Replacements in a minibinder for a Maritalea TIGR02453 family protein

The target was a TIGR02453 family protein from Maritalea.

Target sequence: MNIENVQAFLAALEKNNEKAWFDDHKQTYQDDIVTPILSLVAAVHEPLAALNPPLRAEAKTNGSLRRIYRDTRFSKDKTPYNTHVHLVFWAGHHATKSPGTHIALHKDGYGFGAGFWALDKEQLARMRAQIVSDEGKKISDVVGAVEAHGVQLMAPQLARVPRGFDADVPYANWLKYKGLVVRNARQPYDPAVFNNVDKLRDFVVEICANMSPLNRYLMEHVF

Starting binder sequence: MSEEEREKARKEAADLLEGLIKELEEDPGAKEEIIEQIKEYLMSGSGEYESKMMKLLSMVVEFDPEEAQKLINYLKKMLNEVKKEGQ

Here is the predicted structure of the unmutated complex.
Amino acid sequence: MNIENVQAFLAALEKNNEKAWFDDHKQTYQDDIVTPILSLVAAVHEPLAALNPPLRAEAKTNGSLRRIYRDTRFSKDKTPYNTHVHLVFWAGHHATKSPGTHIALHKDGYGFGAGFWALDKEQLARMRAQIVSDEGKKISDVVGAVEAHGVQLMAPQLARVPRGFDADVPYANWLKYKGLVVRNARQPYDPAVFNNVDKLRDFVVEICANMSPLNRYLMEHVF
Amino acid sequence: MSEEEREKARKEAADLLEGLIKELEEDPGAKEEIIEQIKEYLMSGSGEYESKMMKLLSMVVEFDPEEAQKLINYLKKMLNEVKKEGQ
């Protein structure tokens, strides 16, 4: 990957976010973004499948490399393209309905995160049953383990312990969550990593491996 | 964060909420599309409205299609709050 070229393309796309400009620069998008990222996704396929939980890596557009197109049907902002590159590696069957590890590339840096944004009623009930069980400490240990790798848990959705639960159980504050997402602040690119195919592969595998405790908790107890 | 950056974040949040309202009014069953739009907003990394959008996302995931009007009313309330912050 040439990360300087990726940054330059995303910056230029942001300033010229229109179909005519993108069509004129589509070869650059393919050469500097799509082709290198699909090669990266293919290279991480086996290492990620060996994790617990196994992560899916699908080397195709609208697989692990998400689409660049925006849906503008109902937006006042008619800019047709996202100005970031989004990667996802997921546990289970569906990229959008499964826990996963996400990486975003922007013009000025990158970030990563893991988990699942919002649980459905049955998933939430299962998480809450786990929290109030005699193994309720596990959620705290899991989040602590992934936070040691430079991510932070996002704020809970509830201000109070929900009705029907004893606020005095040891891990009751975890009942305030309706989803578990960790992510880091945007990081500057290290060209020594991003411009080296083998180092970038190993870095992506490391990110996914470091987030495994959270994705495993969700798959084992919640999904 | 500059005043210009805060105003941009406010306008982006308002545009999302207006779009979700229009989409639900046209198709009360557009639950999956709305979920993905809120997720995309959260993935963009702005912090100004994250808590509100995470709460909204949990409500959308939990709502029944029969309650689409209740969700629309909640979105309109959020939109009014966001618009007032720019005055």

All structures and binding effects described here came from computation, and none was measured.

The first mutant put alanine in place of the binder's Met54, which lay against Trp117, Met154 and Gln157 of the target. Predicted affinity was essentially unchanged. Ala54 only grazed Gln157, and the binder's Met43 and Glu50 lost contact with Trp117 and Met154, respectively, so this packing seemed dispensable. The starting design remained the parent, the best design so far.

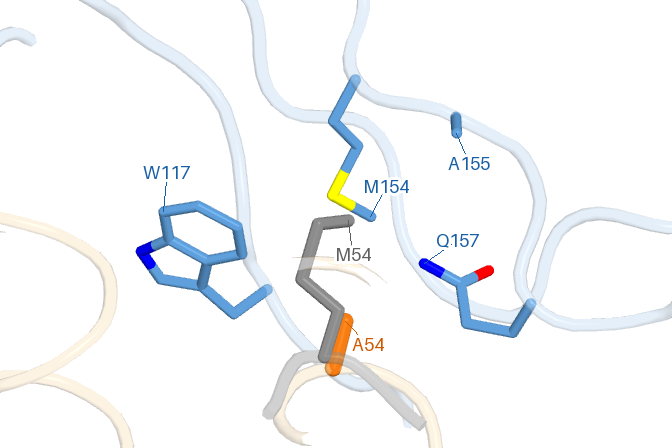
Alanine in place of Met54 near target Trp117, Met154 and Gln157, with the old side chain gray, the new one orange and target residues blue. These views use one predicted model apiece and draw its polar contacts as dashes; the text goes by what most predictions agree on, which may be fewer bonds.

Leucine was tried in place of Glu26, a first-helix residue resting on Phe74 in a target loop. Predicted affinity fell sharply. The model could not place this binder with confidence, leaving no contacts to explain the fall. Evidently, an aromatic neighbor did not guarantee that a hydrophobic side chain would suit the position.

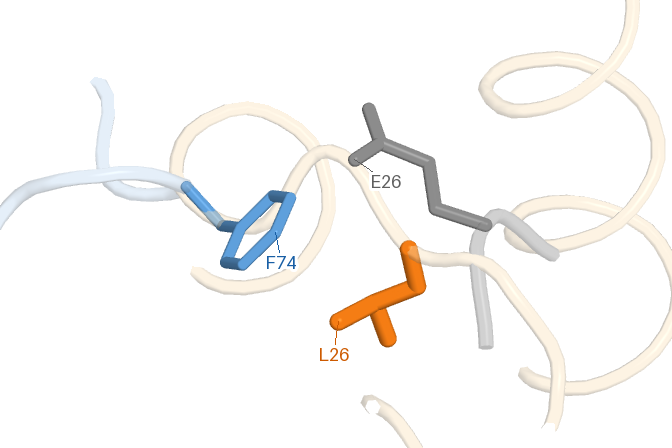
Leucine in place of Glu26, overlaid on the parent's pose beside target Phe74.

The next mutant had asparagine in place of Lys22, which just brushed the target's Phe74. The replacement was predicted to be harmless, though no gain. Asn22 made equally faint contact, suggesting that neither length nor positive charge mattered much at this edge of the interface.

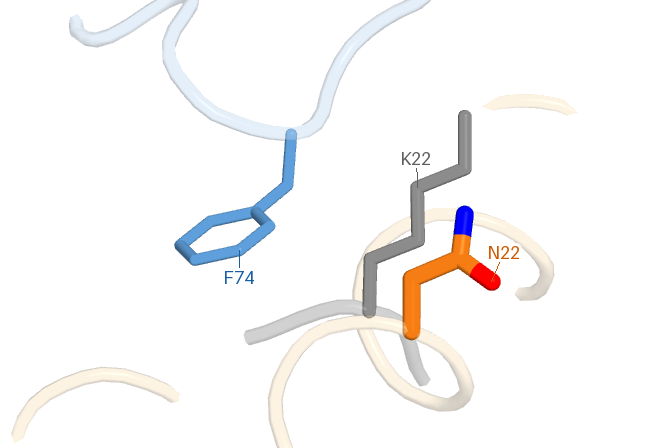
Asparagine in place of Lys22 beside target Phe74.

Isoleucine then went in place of Glu26, again next to the target's Phe74. This mutant was far less likely to bind, by the model. As with leucine, no reliable complex emerged. Both results suggested that glutamate supplied something branched hydrocarbons lacked, perhaps charge or better helix behavior, but its contact with Phe74 did not reveal what.

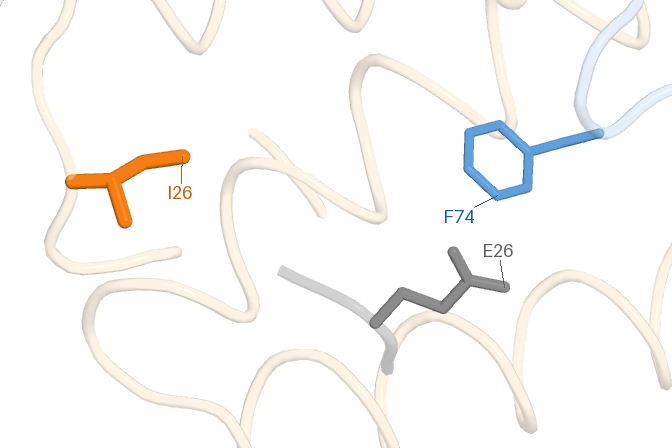
Isoleucine in place of Glu26, superimposed on the parent's pose near target Phe74.

In the binder's third helix, aspartate was put in place of Glu62, which formed a salt bridge with the target's Lys178. Predicted affinity held about level. The shorter acid gave up the bridge and lay against the target's Lys121, so the pairing with Lys178 appeared to be optional.

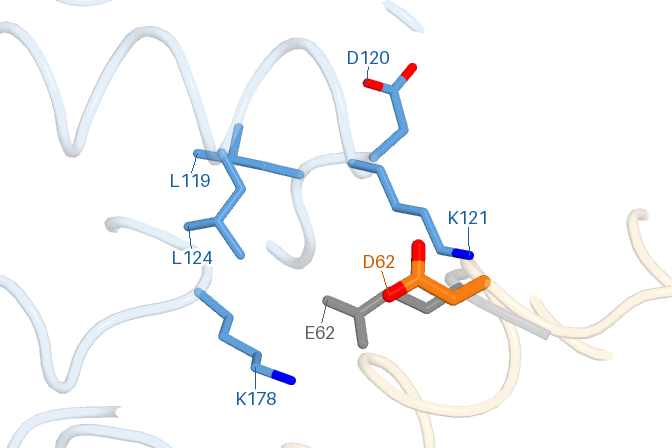
Aspartate in place of Glu62, with target Asp120, Lys121 and Lys178.

Another mutant carried arginine in place of Glu62, the partner of the target's Lys178. Predicted affinity decreased. Arg62 brought its positive charge close to that lysine. Since aspartate had lost the salt bridge without penalty, repulsion was the likelier cause.

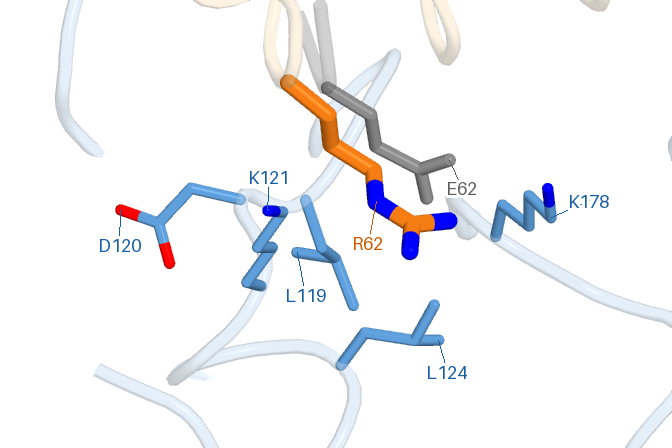
Arginine in place of Glu62, with target Asp120, Lys121 and Lys178.

Threonine was tested in place of Asp15. This first-helix aspartate sat against the target's Ser75 and Lys76, hydrogen bonding to the serine and to the lysine's backbone. The replacement was predicted to be harmful. Thr15 still touched Lys76 but made neither hydrogen bond, which suggested that the loop needed the reach and geometry of the carboxylate.

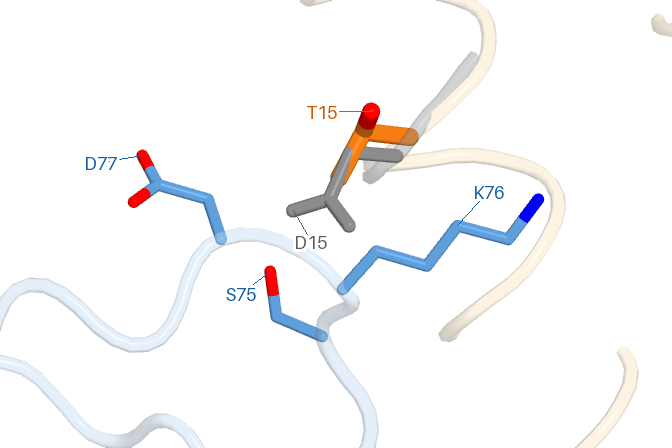
Threonine in place of Asp15 beside target Ser75, Lys76 and Asp77.

In the second helix, tryptophan went in place of Met43, which contacted the target's strand residues His86 and His102 and loop residue Trp117. Predicted affinity increased. Trp43 kept those partners and also reached Gly113, Ala114 and Val181. A broad, rigid aromatic ring probably filled this site better than a flexible methionine. This mutant became the parent, and Trp43 was carried forward.

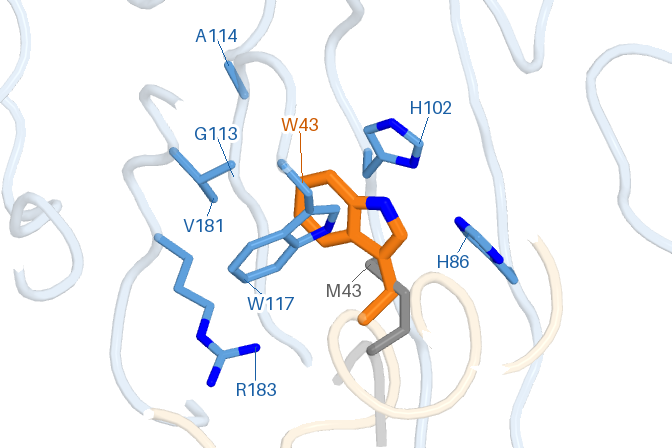
Tryptophan in place of Met43 among target His86, His102, Gly113, Ala114, Trp117 and Val181.

On the new parent, threonine was put in place of Ser58, a third-helix residue touching the target's Lys178. The replacement was predicted to be tolerated, with no advantage. Thr58 touched Gln157 as well as Lys178, so there seemed to be room for another methyl group. Elsewhere, the binder's Asp15 traded its packing on Lys76 for a salt bridge with Arg70 and contact with the like-charged Asp77.

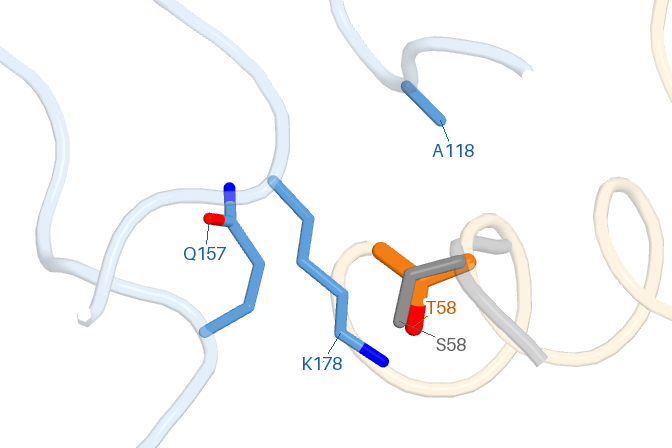
Threonine in place of Ser58, with target Ala118, Gln157 and Lys178.

The following mutant had tyrosine in place of Asp15, the residue hydrogen bonded to the target's Ser75 and Lys76 backbone. The model predicted this to be severely damaging. Tyr15 only skimmed Phe74 and Ser75, the binder's Glu18 lost its salt bridge with Lys76, and Lys22 and Glu26 left Phe74. New contacts, including Glu33 with the target's Arg73 and Gln37 with its Phe74, did not compensate. Like threonine, tyrosine lost the hydrogen bonds, and its bulk probably also pushed the first helix off the loop.

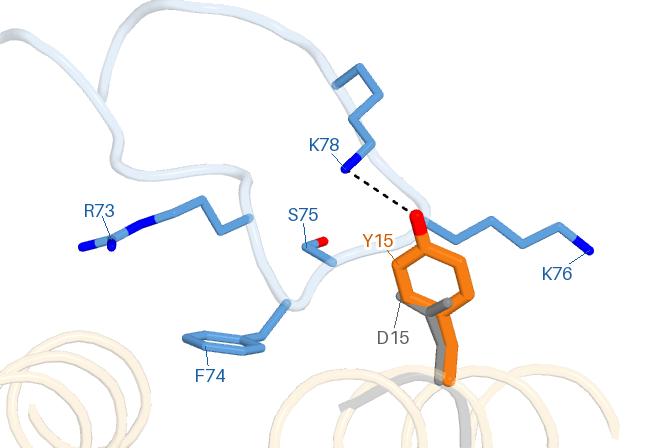
Tyrosine in place of Asp15 near target Phe74, Ser75 and Lys76, with the parent overlaid on the new pose.

Arginine was then tried in place of Ser58, beside the target's Lys178. Predicted affinity decreased greatly. Arg58 lay against the lysine, bringing positive charges together where small, neutral serine and threonine had fitted. The binder's Asp15 shifted just as it had in the tolerated Thr58 mutant, so local repulsion, perhaps with crowding, was the more plausible explanation.

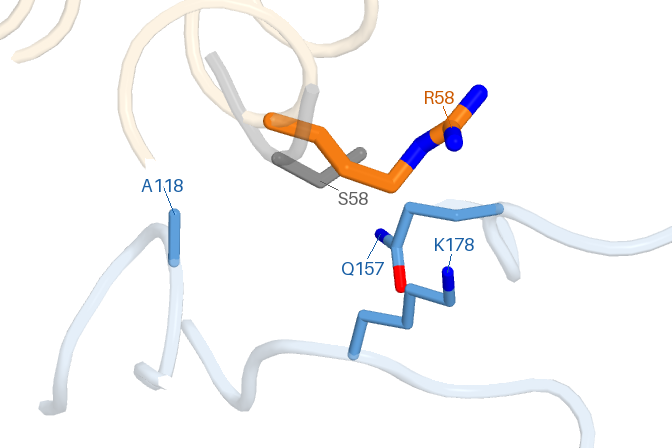
Arginine in place of Ser58, with target Ala118, Gln157 and Lys178.

Phenylalanine went in place of Glu23, which in this parent rested on the target's Phe74 and formed a salt bridge with Arg73. By the model, the mutant was less likely to bind. Phe23 lay against both residues, while the binder's Asp15 lost its packing on Lys76 and approached the like-charged Asp77. The contacts did not single out a cause, but a bulky nonpolar ring may have suited this partly charged loop poorly.

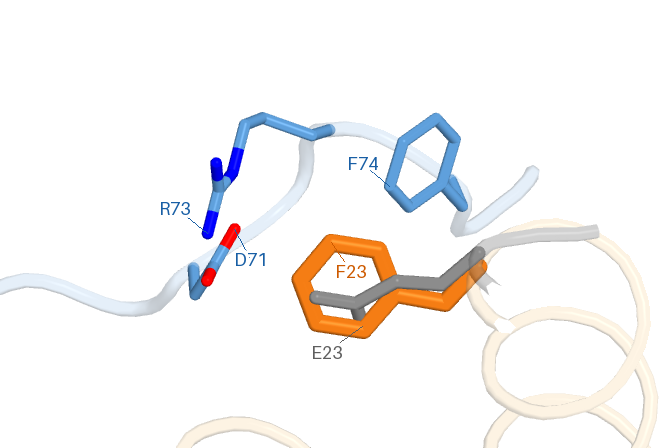
Phenylalanine in place of Glu23 near target Asp71, Arg73 and Phe74.

Next came phenylalanine in place of Trp43, which contacted the target's His86, His102, Gly113, Ala114, Trp117 and Val181. Predicted affinity barely moved. Phe43 settled against His84, His86 and Ala104, and the binder's Lys39 lost contact with Trp117. The site thus seemed to favor an aromatic ring without requiring tryptophan's particular contacts. The parent kept Trp43.

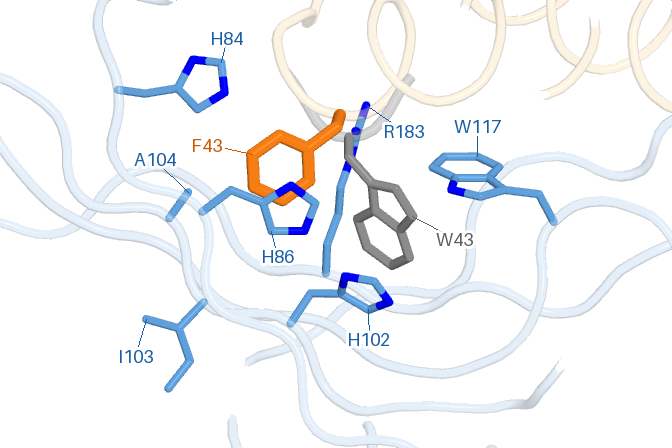
Phenylalanine in place of Trp43, with target His84, His86, His102, Ala104 and Trp117.

Alanine was put in place of Glu50, a third-helix residue salt bridged to the target's Arg183. This replacement was predicted to be harmless and left the parent standing. Ala50 scarcely reached Met154 and Arg183. Elsewhere, the binder's Ser44 met His84, and Asp15 lost its packing on Lys76. The bridge apparently added little, as is common when water competes for charged groups.

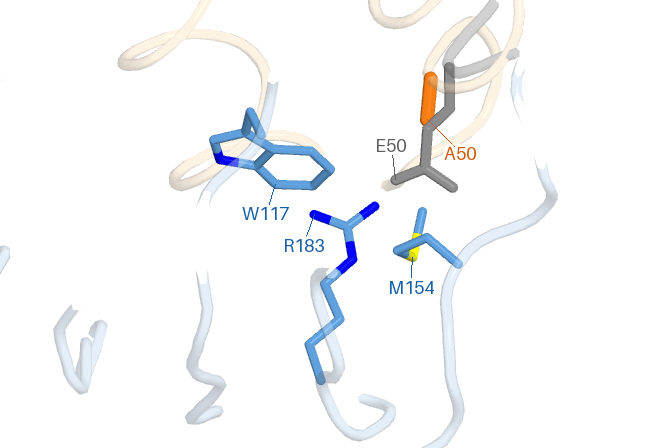
Alanine in place of Glu50, with target Trp117, Met154 and Arg183.

Another mutant carried lysine in place of Leu57, which sat against the target's Trp117 and Ala118. A steep fall in predicted affinity followed. No trustworthy binding arrangement was found, so the reason could only be inferred from the parent: a charge at this nonpolar contact would probably be costly to strip of water.

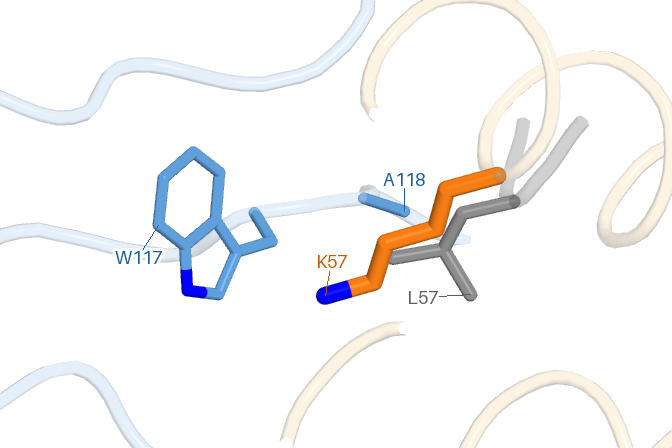
Lysine in place of Leu57, with target Trp117 and Ala118.

Glutamine was tested in place of Glu62, the salt-bridge partner of the target's Lys178. The mutant was about as likely to bind as the parent, by the model. Gln62 lay against Lys121, as aspartate had, and the binder's Val61 moved from Asp120 toward Ala118. Together, the replacements at position 62 suggested that negative charge was unnecessary and positive charge unwelcome.

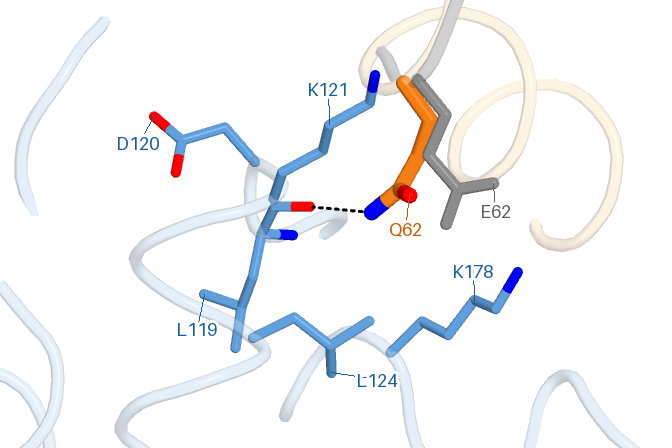
Glutamine in place of Glu62, with target Asp120, Lys121 and Lys178.

Glutamine was also tried in place of Glu23, which touched the target's Phe74 and paired with Arg73. The replacement was predicted to be advantageous. Gln23 stayed on Phe74 without the salt bridge, and in this model the binder's Glu33 paired with Arg73 instead. The lost bridge was therefore unlikely to explain the phenylalanine result on its own. A neutral polar side chain may have sat more comfortably by Phe74 than either an acid or a ring, though the contacts did not settle this. Gln23 was kept.

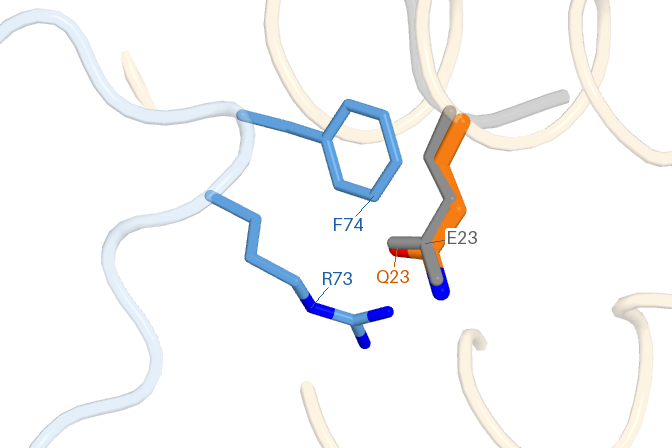
Glutamine in place of Glu23 beside target Arg73 and Phe74.

That mutant was the best design overall. With tryptophan in place of Met43 and glutamine in place of Glu23, it had a confidently modelled interface and was far more likely to bind than the starting design, by the model.

Final binder sequence: MSEEEREKARKEAADLLEGLIKQLEEDPGAKEEIIEQIKEYLWSGSGEYESKMMKLLSMVVEFDPEEAQKLINYLKKMLNEVKKEGQ

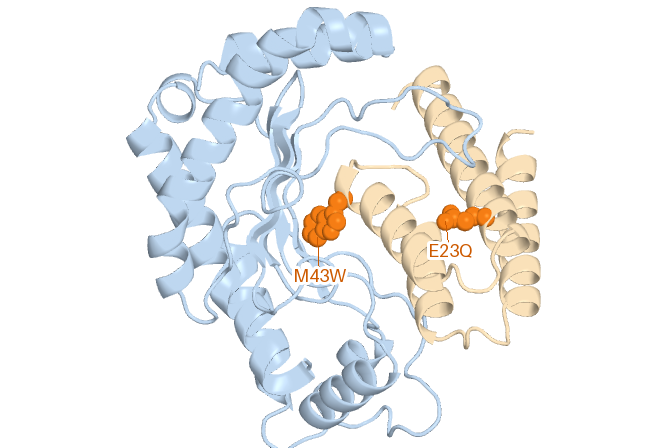
The final complex, with the target pale blue, the binder pale orange and the replaced side chains, Gln23 and Trp43, as orange spheres.

For this target, the predictions favored an aromatic residue at binder position 43, against the strands around His86, with tryptophan and phenylalanine about equal. They favored keeping nonpolar Leu57 on the target's Trp117 and Ala118, and avoiding lysine there. The binder's Lys39 and Leu42 also touched Trp117, and Glu18 paired with the target's Lys76, but these were never varied.

Along the target loop from Arg73 to Lys76, the predictions favored polar binder residues: aspartate at 15 for its hydrogen bonds, glutamine at 23 and glutamate at 26. They disfavored threonine or tyrosine at 15, phenylalanine at 23, and leucine or isoleucine at 26, so adding hydrophobic bulk around the target's Phe74 was a poor strategy in the model.

Near the target's Lys178, the predictions favored a small neutral residue at binder position 58 and an acid or glutamine at 62, with arginine avoided at both. Lys22, Glu50 and Met54 each accepted a smaller side chain with little predicted effect, making them the likeliest places to vary the binder while preserving its main contacts.